# Side-Chain Preferences in a Minibinder Against a CdiI Immunity Protein Domain

The target, from a CdiI immunity protein domain-containing protein of Streptomycetaceae, has this sequence: MTPAYSSLTRALADALVDVAWFIDGADDEQMDPDDAVKALEGIGATLGRLSHDQRSELLGVLGAMAEAEGDAVRREFLSAFPGTSDFSMSDRLSREVQRQT

The starting design is a minibinder of 91 residues: SPPLRRSILDNEFFAELFKQIADLMPDGKDKPIKDKIYDIVSALNKTIAVQKKILAGPTPELEAELKRLEAEAVEYVPQALEKIAEARAQQ

Co-folded model of the target and the binder:
Amino acid sequence: MTPAYSSLTRALADALVDVAWFIDGADDEQMDPDDAVKALEGIGATLGRLSHDQRSELLGVLGAMAEAEGDAVRREFLSAFPGTSDFSMSDRLSREVQRQT
Amino acid sequence: SPPLRRSILDNEFFAELFKQIADLMPDGKDKPIKDKIYDIVSALNKTIAVQKKILAGPTPELEAELKRLEAEAVEYVPQALEKIAEARAQQ
């Protein structure tokens, strides 16, 4: 039984993660690997256009989902979800620039 | 209304994102999932249209319509998750 959602945003975030999880786990018979890469990269690029406040909200939802996730593989996916990686990329670049000066 | 403007931006973001995903999904055995994602996009676009009308002039009728549309959009999400779970169980 699918749980009731407290908000449309939470429901959409759950759906996004589940769809991305399906694409990431699809084999070549289920999905052309080039299409799968394009879909995941497109998600990441779109997440990169979020405002700072939108990113903060989404990261909070993803964090709560990861804390509630009982499956270790899915929990690791949630932690490394393209939006999470994209959000931390600017921090890594800032650190690299600082180290090189 | 800052909360409404934020909700519109969030809904527009998700509608764009889900449409991109659905456009790339194959029509084979994943078509039921693809169709449910397009239904979510359609519901979000209807919701956004009503939200923009409320920005221009809120009325109790528009606010009731918004509540109804949001409930419909939330209903489509569990259907998509069920189809995803079914597809992964057959892997």

The site on the target is largely helical. Leu12, Ala15, Leu16, Val19 and Ile43 form a nonpolar surface, with Asp18, Phe22 and the Gln30 loop toward one end and Arg49, Gln54 and Glu57 toward the other. The binder meets it mainly through helices 1 and 3, with a smaller contribution from helix 2.

Every structure and binding outcome described here is computed rather than measured. Each candidate carries one mutation and is compared with the template, the best design up to that point.

## 1. Phe14Ile

Phe14, in binder helix 1, rests against target Leu12 and Ala13. With the template as the point of comparison, the predicted binding outcome for Phe14Ile is a wash. Isoleucine keeps Leu12 but gives up Ala13, suggesting that the ring is not strictly required. The starting design remains the template.

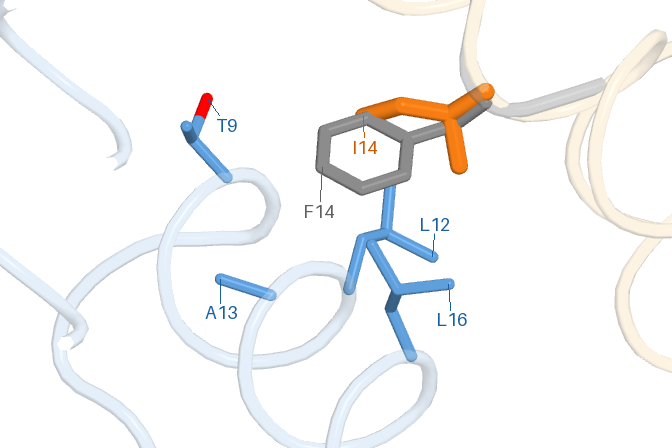
Phe14Ile, with the old side chain in gray, the new one in orange, and target Thr9, Leu12, Ala13 and Leu16 in blue. Throughout, dashed lines are the polar contacts of just the one model drawn; the description keeps to bonds found in a majority of the models.

## 2. Val77Trp

Val77, in binder helix 3, sits among target Tyr5, Ala11 and Ala15. Variant Val77Trp behaves in the model as a compromised binder and is set aside. Its placement is too uncertain for contacts to be assigned, although an indole ring may simply be too large for this space.

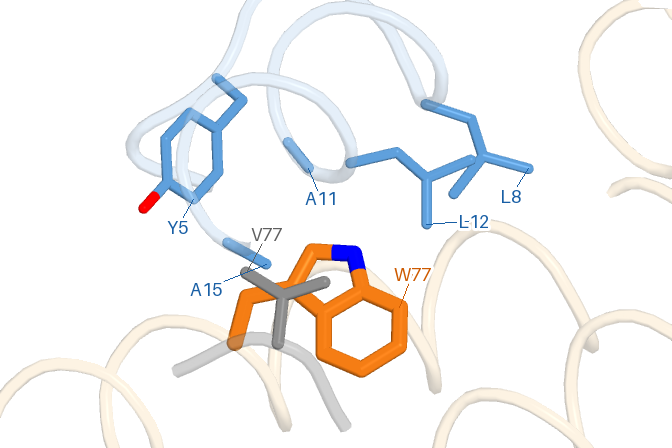
Val77Trp, shown with target Tyr5, Leu8, Ala11, Leu12 and Ala15.

## 3. Phe18Pro

Phe18, in binder helix 1, covers target Leu12, Ala15 and Leu16. All told, the Phe18Pro variant is predicted to bind more weakly, so phenylalanine stays. No reliable bound arrangement emerges. Proline lacks both the aromatic surface and the amide hydrogen used in helical hydrogen bonding, and either deficit could matter.

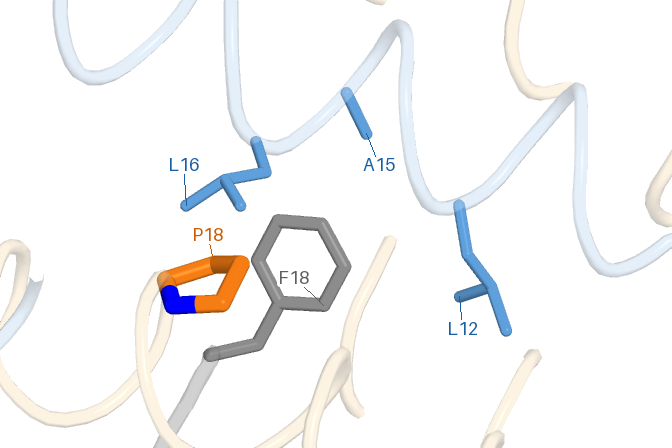
Phe18Pro beside target Leu12, Ala15 and Leu16.

## 4. Ile84Val

Ile84, in binder helix 3, touches target Asp18, Val19 and Phe22. Relative to the template, the computed outcome for Ile84Val is a large gain, and this candidate becomes the new template. Valine retains only the Phe22 contact, so added packing does not explain the result. The shorter side chain may relieve crowding and let the helix sit more comfortably.

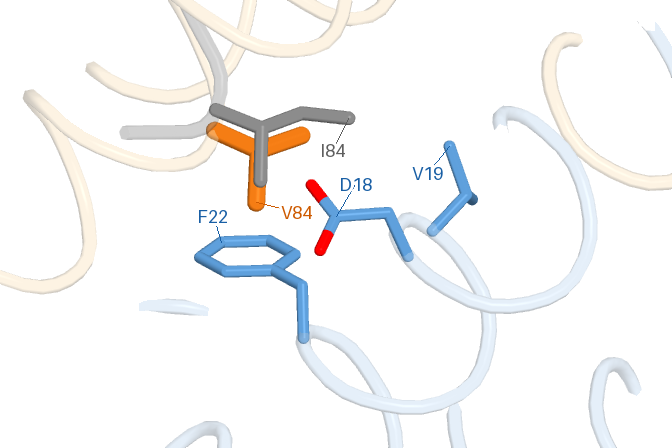
Ile84Val with target Asp18, Val19 and Phe22.

## 5. Leu81Gln

Leu81, in binder helix 3, lies against target Asp18. Variant Leu81Gln is modelled as a binder equivalent to the template and is not carried forward. Glutamine hydrogen-bonds to target Asp14 and Asp18 and touches Ala15, while binder Val77 loses target Tyr5. The new bonds may only repay the cost of removing water from these polar groups.

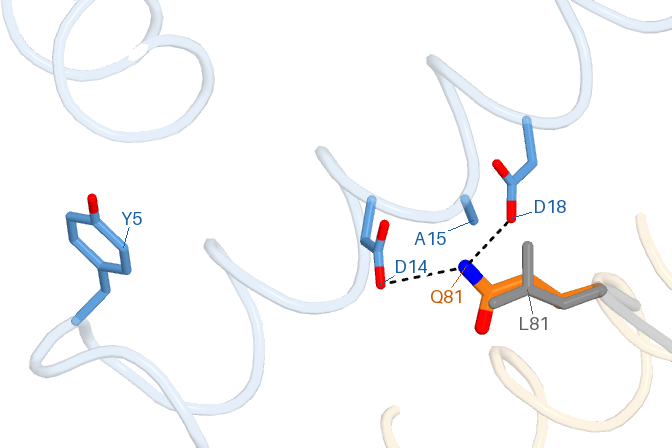
Leu81Gln alongside target Tyr5, Asp14, Ala15 and Asp18.

## 6. Glu70Phe

Glu70, in binder helix 3, only grazes target Leu8. On balance, the Glu70Phe variant is expected to bind more weakly, and the template stands. The ring contacts target Ala4 and Leu8, but binder Phe14 loses target Ala13 and Leu16, and binder Val77 loses target Tyr5. Although some other contacts form, bulk at this edge may shift the binder at the expense of central packing.

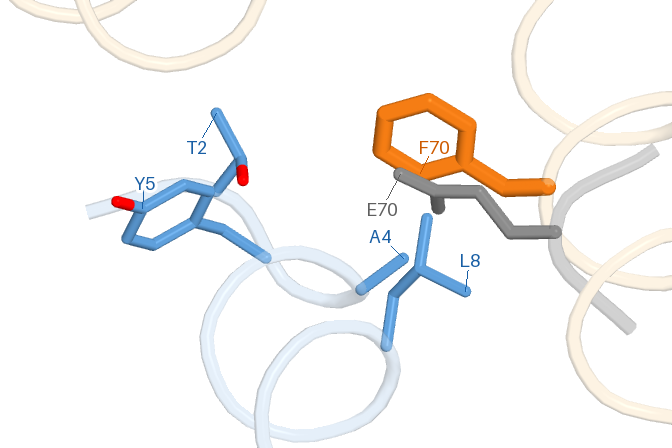
Glu70Phe near target Thr2, Ala4, Tyr5 and Leu8.

## 7. Phe14Leu

In the current template, binder Phe14 reaches target Leu12, Ala13 and Leu16. The predicted binding outcome for Phe14Leu is a loss, and the mutation is dropped. Leucine touches only Leu12. Isoleucine does the same without penalty in the starting design, so the contacts alone do not explain the difference; side-chain shape or the changed template may be responsible.

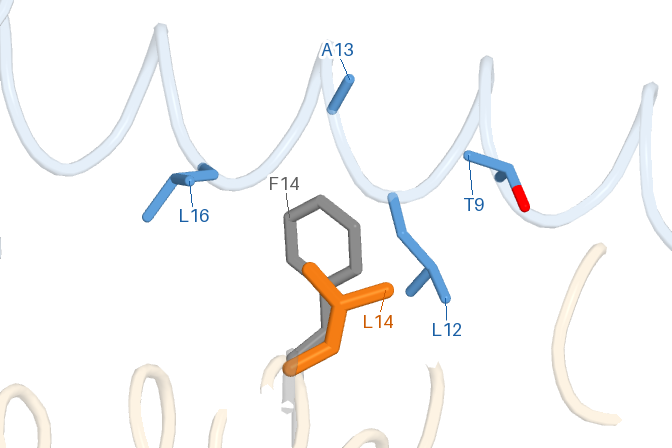
Phe14Leu with target Thr9, Leu12, Ala13 and Leu16.

## 8. Val77Ala

Binder Val77 still lies between target Tyr5, Ala11 and Ala15. Variant Val77Ala behaves in the prediction as a severely compromised binder, so valine is kept. Alanine makes only glancing contact with target Ala11, Leu12 and Ala15, and binder Leu24 and Ala87 lose target Lys38 and Phe22, respectively. Together with the tryptophan result, this suggests a space suited to a medium-sized side chain.

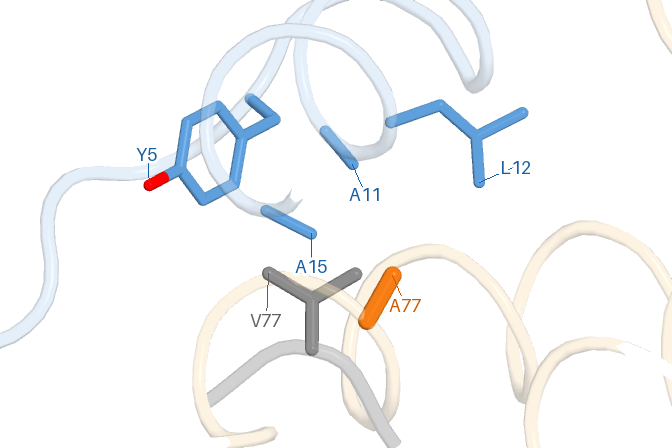
Val77Ala among target Tyr5, Ala11, Leu12 and Ala15.

## 9. Leu17Tyr

Leu17, in binder helix 1, contacts target Leu16, Ile43 and Thr46. All told, the Leu17Tyr variant is computed to bind far more weakly and is discarded. Tyrosine keeps only Thr46, and the hydrogen bond from binder Gln20 to that residue disappears. A long ring with a polar tip probably cannot fit against this nonpolar patch.

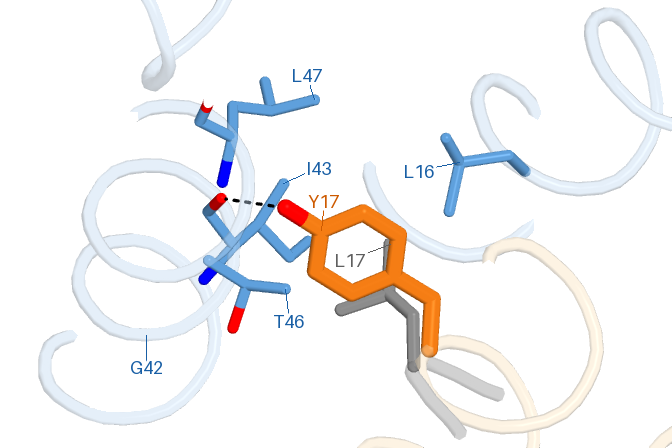
Leu17Tyr with target Leu16, Gly42, Ile43, Thr46 and Leu47.

## 10. Asp30Thr

Asp30, in binder helix 2, abuts target Phe22. Against the template, the predicted outcome for Asp30Thr is a gain, and the mutation is carried forward with Ile84Val. Threonine keeps Phe22 and adds target Gln30. A neutral side chain with a methyl group is plausibly a better neighbour for the aromatic ring than a carboxylate.

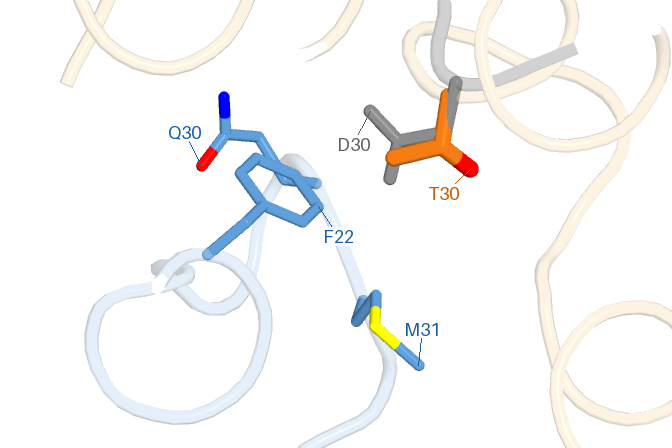
Asp30Thr beside target Phe22, Gln30 and Met31.

## 11. Leu17Val

Binder Leu17 meets target Leu16, Ile43 and Thr46 in this template too. Variant Leu17Val behaves in the model as an improved binder and becomes the template. Valine gives up Ile43, but binder Phe13 gains target Leu16 and Leu58, and the backbone of binder Leu9 hydrogen-bonds to target Gln54. A smaller residue may let helix 1 settle closer, which would also account for the poor showing of tyrosine.

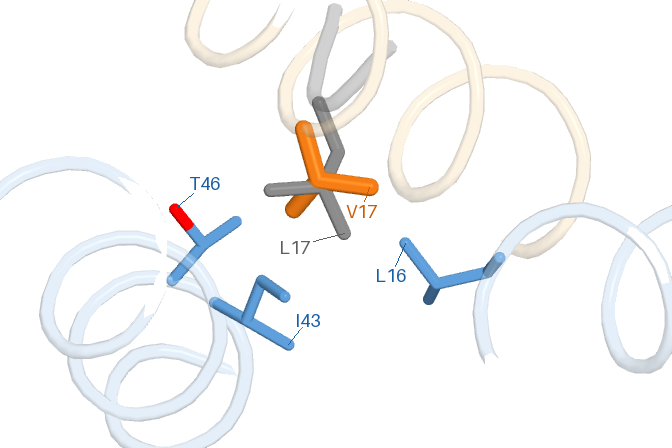
Leu17Val with target Leu16, Ile43 and Thr46.

## 12. Phe18Val

The ring of binder Phe18 spans target Leu12, Ala15 and Leu16. Overall, the Phe18Val variant is predicted to bind more weakly, leaving the template unchanged. Valine merely brushes Leu16, and the bond between binder Leu9 and target Gln54 is lost. Nearby residues pick up contacts, but these apparently cannot replace the reach of the ring.

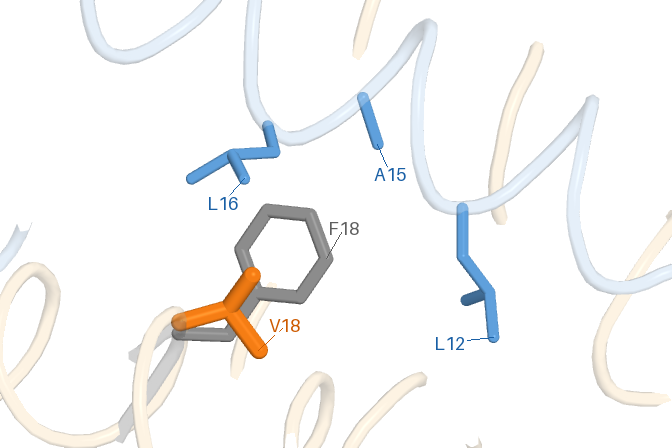
Phe18Val alongside target Leu12, Ala15 and Leu16.

## 13. Arg6Leu

Arg6, in binder helix 1, lies against target Gln54 and forms a salt bridge with target Glu57. The computed binding outcome for Arg6Leu is a loss, so arginine is retained. Leucine finds no stable partner, although binder Ser7 now hydrogen-bonds to target Thr9 and Glu57. The likely cost is the missing positive charge opposite an acidic part of the target.

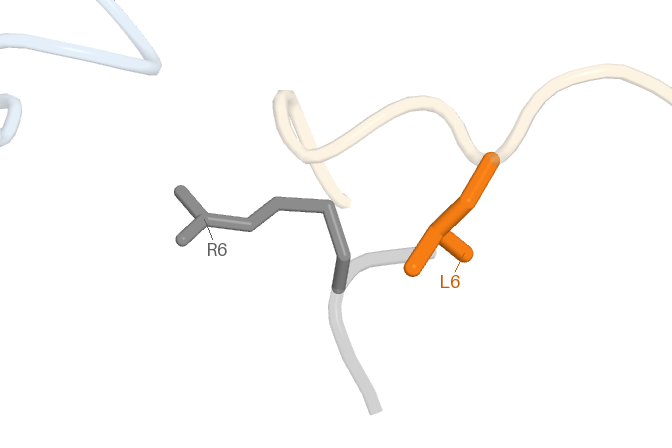
Arg6Leu, with the old binder superimposed on the new pose and no target residue near enough to draw.

## 14. Ile21Met

Ile21, in binder helix 1, touches target Val19 and Ile43. Variant Ile21Met is predicted to behave much like the template and is not adopted. Methionine keeps Val19 and exchanges Ile43 for target Leu16 and Ile23. One set of nonpolar contacts seems to serve about as well as the other.

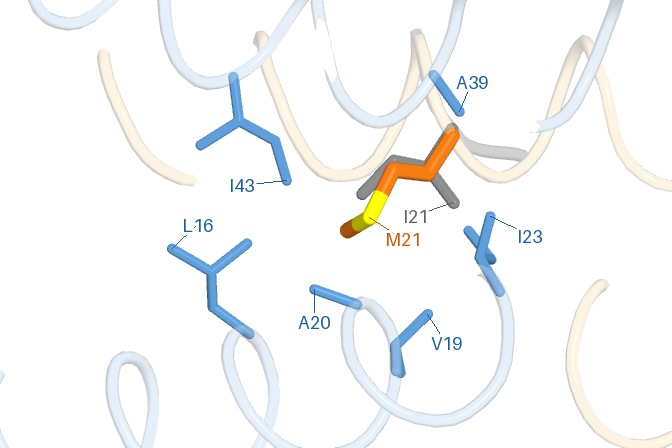
Ile21Met among target Leu16, Val19, Ala20, Ile23, Ala39 and Ile43.

## 15. Leu44Val

Leu44, in binder helix 2, rests on target Leu12. All told, the Leu44Val variant is expected to bind about as strongly as the template, which keeps its leucine. Valine still reaches Leu12, while contact with target Leu8 passes from binder Glu70 to Ala73. The extra length of leucine appears unnecessary here.

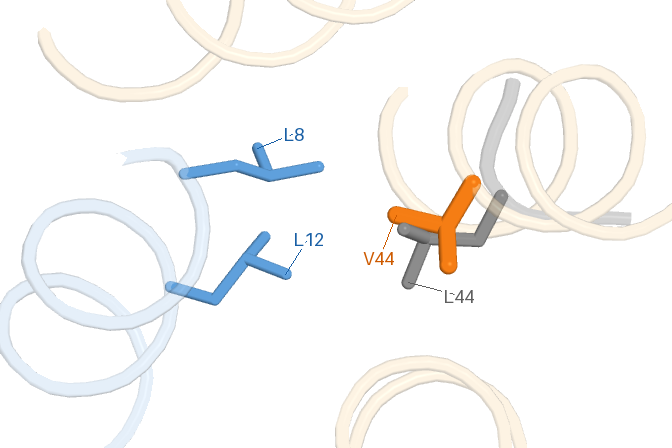
Leu44Val with target Leu8 and Leu12.

## 16. Leu9Glu

Leu9, in binder helix 1, hydrogen-bonds through its backbone to target Gln54. The modelled binding outcome for Leu9Glu is a wash, and the template stands. The bond persists, although binder Phe13 loses target Leu16. An interaction made by the main chain probably depends little on the side chain attached.

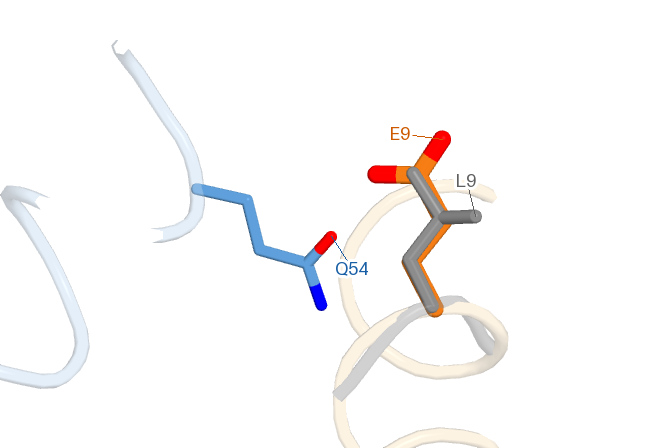
Leu9Glu beside target Gln54.

## 17. Val84Lys

Val84, in binder helix 3, leans on target Phe22. Variant Val84Lys behaves in the prediction as a compromised binder and is set aside. Lysine still touches Phe22, but binder Phe14, Phe18 and Glu70 lose target Leu58, Leu12 and Leu8, respectively. A long, charged side chain may disturb how the binder sits, consistent with the advantage of valine over the larger isoleucine.

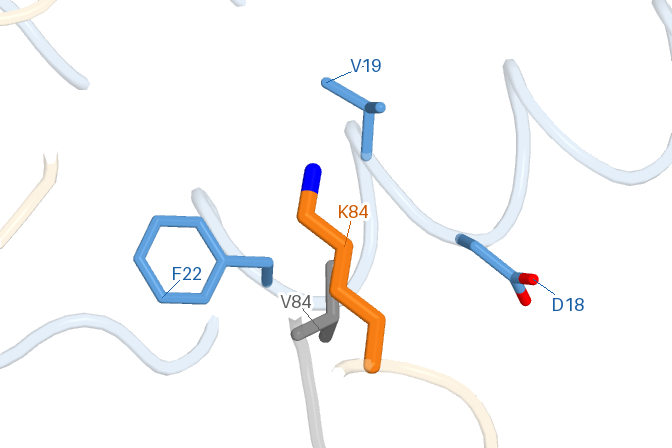
Val84Lys with target Asp18, Val19 and Phe22.

## The best design and what the target favors

The best design combines Leu17Val, Asp30Thr and Ile84Val. It ranks far above the start in predicted binding, and its interface is modelled with confidence.

Its sequence is: SPPLRRSILDNEFFAEVFKQIADLMPDGKTKPIKDKIYDIVSALNKTIAVQKKILAGPTPELEAELKRLEAEAVEYVPQALEKVAEARAQQ

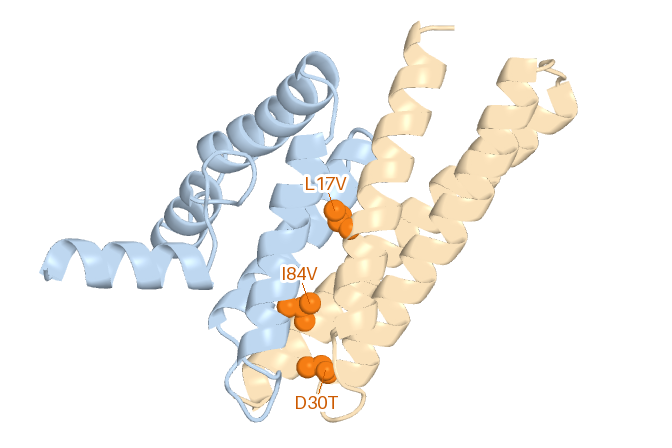
The whole final complex, with the target in pale blue, the binder in pale orange, and side chains that differ from the start as orange spheres.

The predictions favor a nonpolar core of carefully sized side chains over target Leu12, Ala15 and Leu16. On the binder, they favor phenylalanine at position 18 and valine at 17 and 77. Position 14 accepts phenylalanine or, in the starting design, isoleucine, whereas leucine fares worse. Binder Phe13 also packs broadly, though no candidate tests it.

Around this core, the predictions favor compact, neutral residues against target Phe22, namely binder Val84 and Thr30, and a positive binder Arg6 opposite target Glu57. Binder positions 9, 21, 44 and 81 each tolerate the one alternative examined.

In the binder, they disfavor a bulky ring at 17, 70 or 77, alanine at 77, valine or proline at 18, longer side chains at 84, and leucine in place of the charge at 6. Fit appears to matter more than added contact, since two of the retained mutations shorten a side chain and reduce what it touches.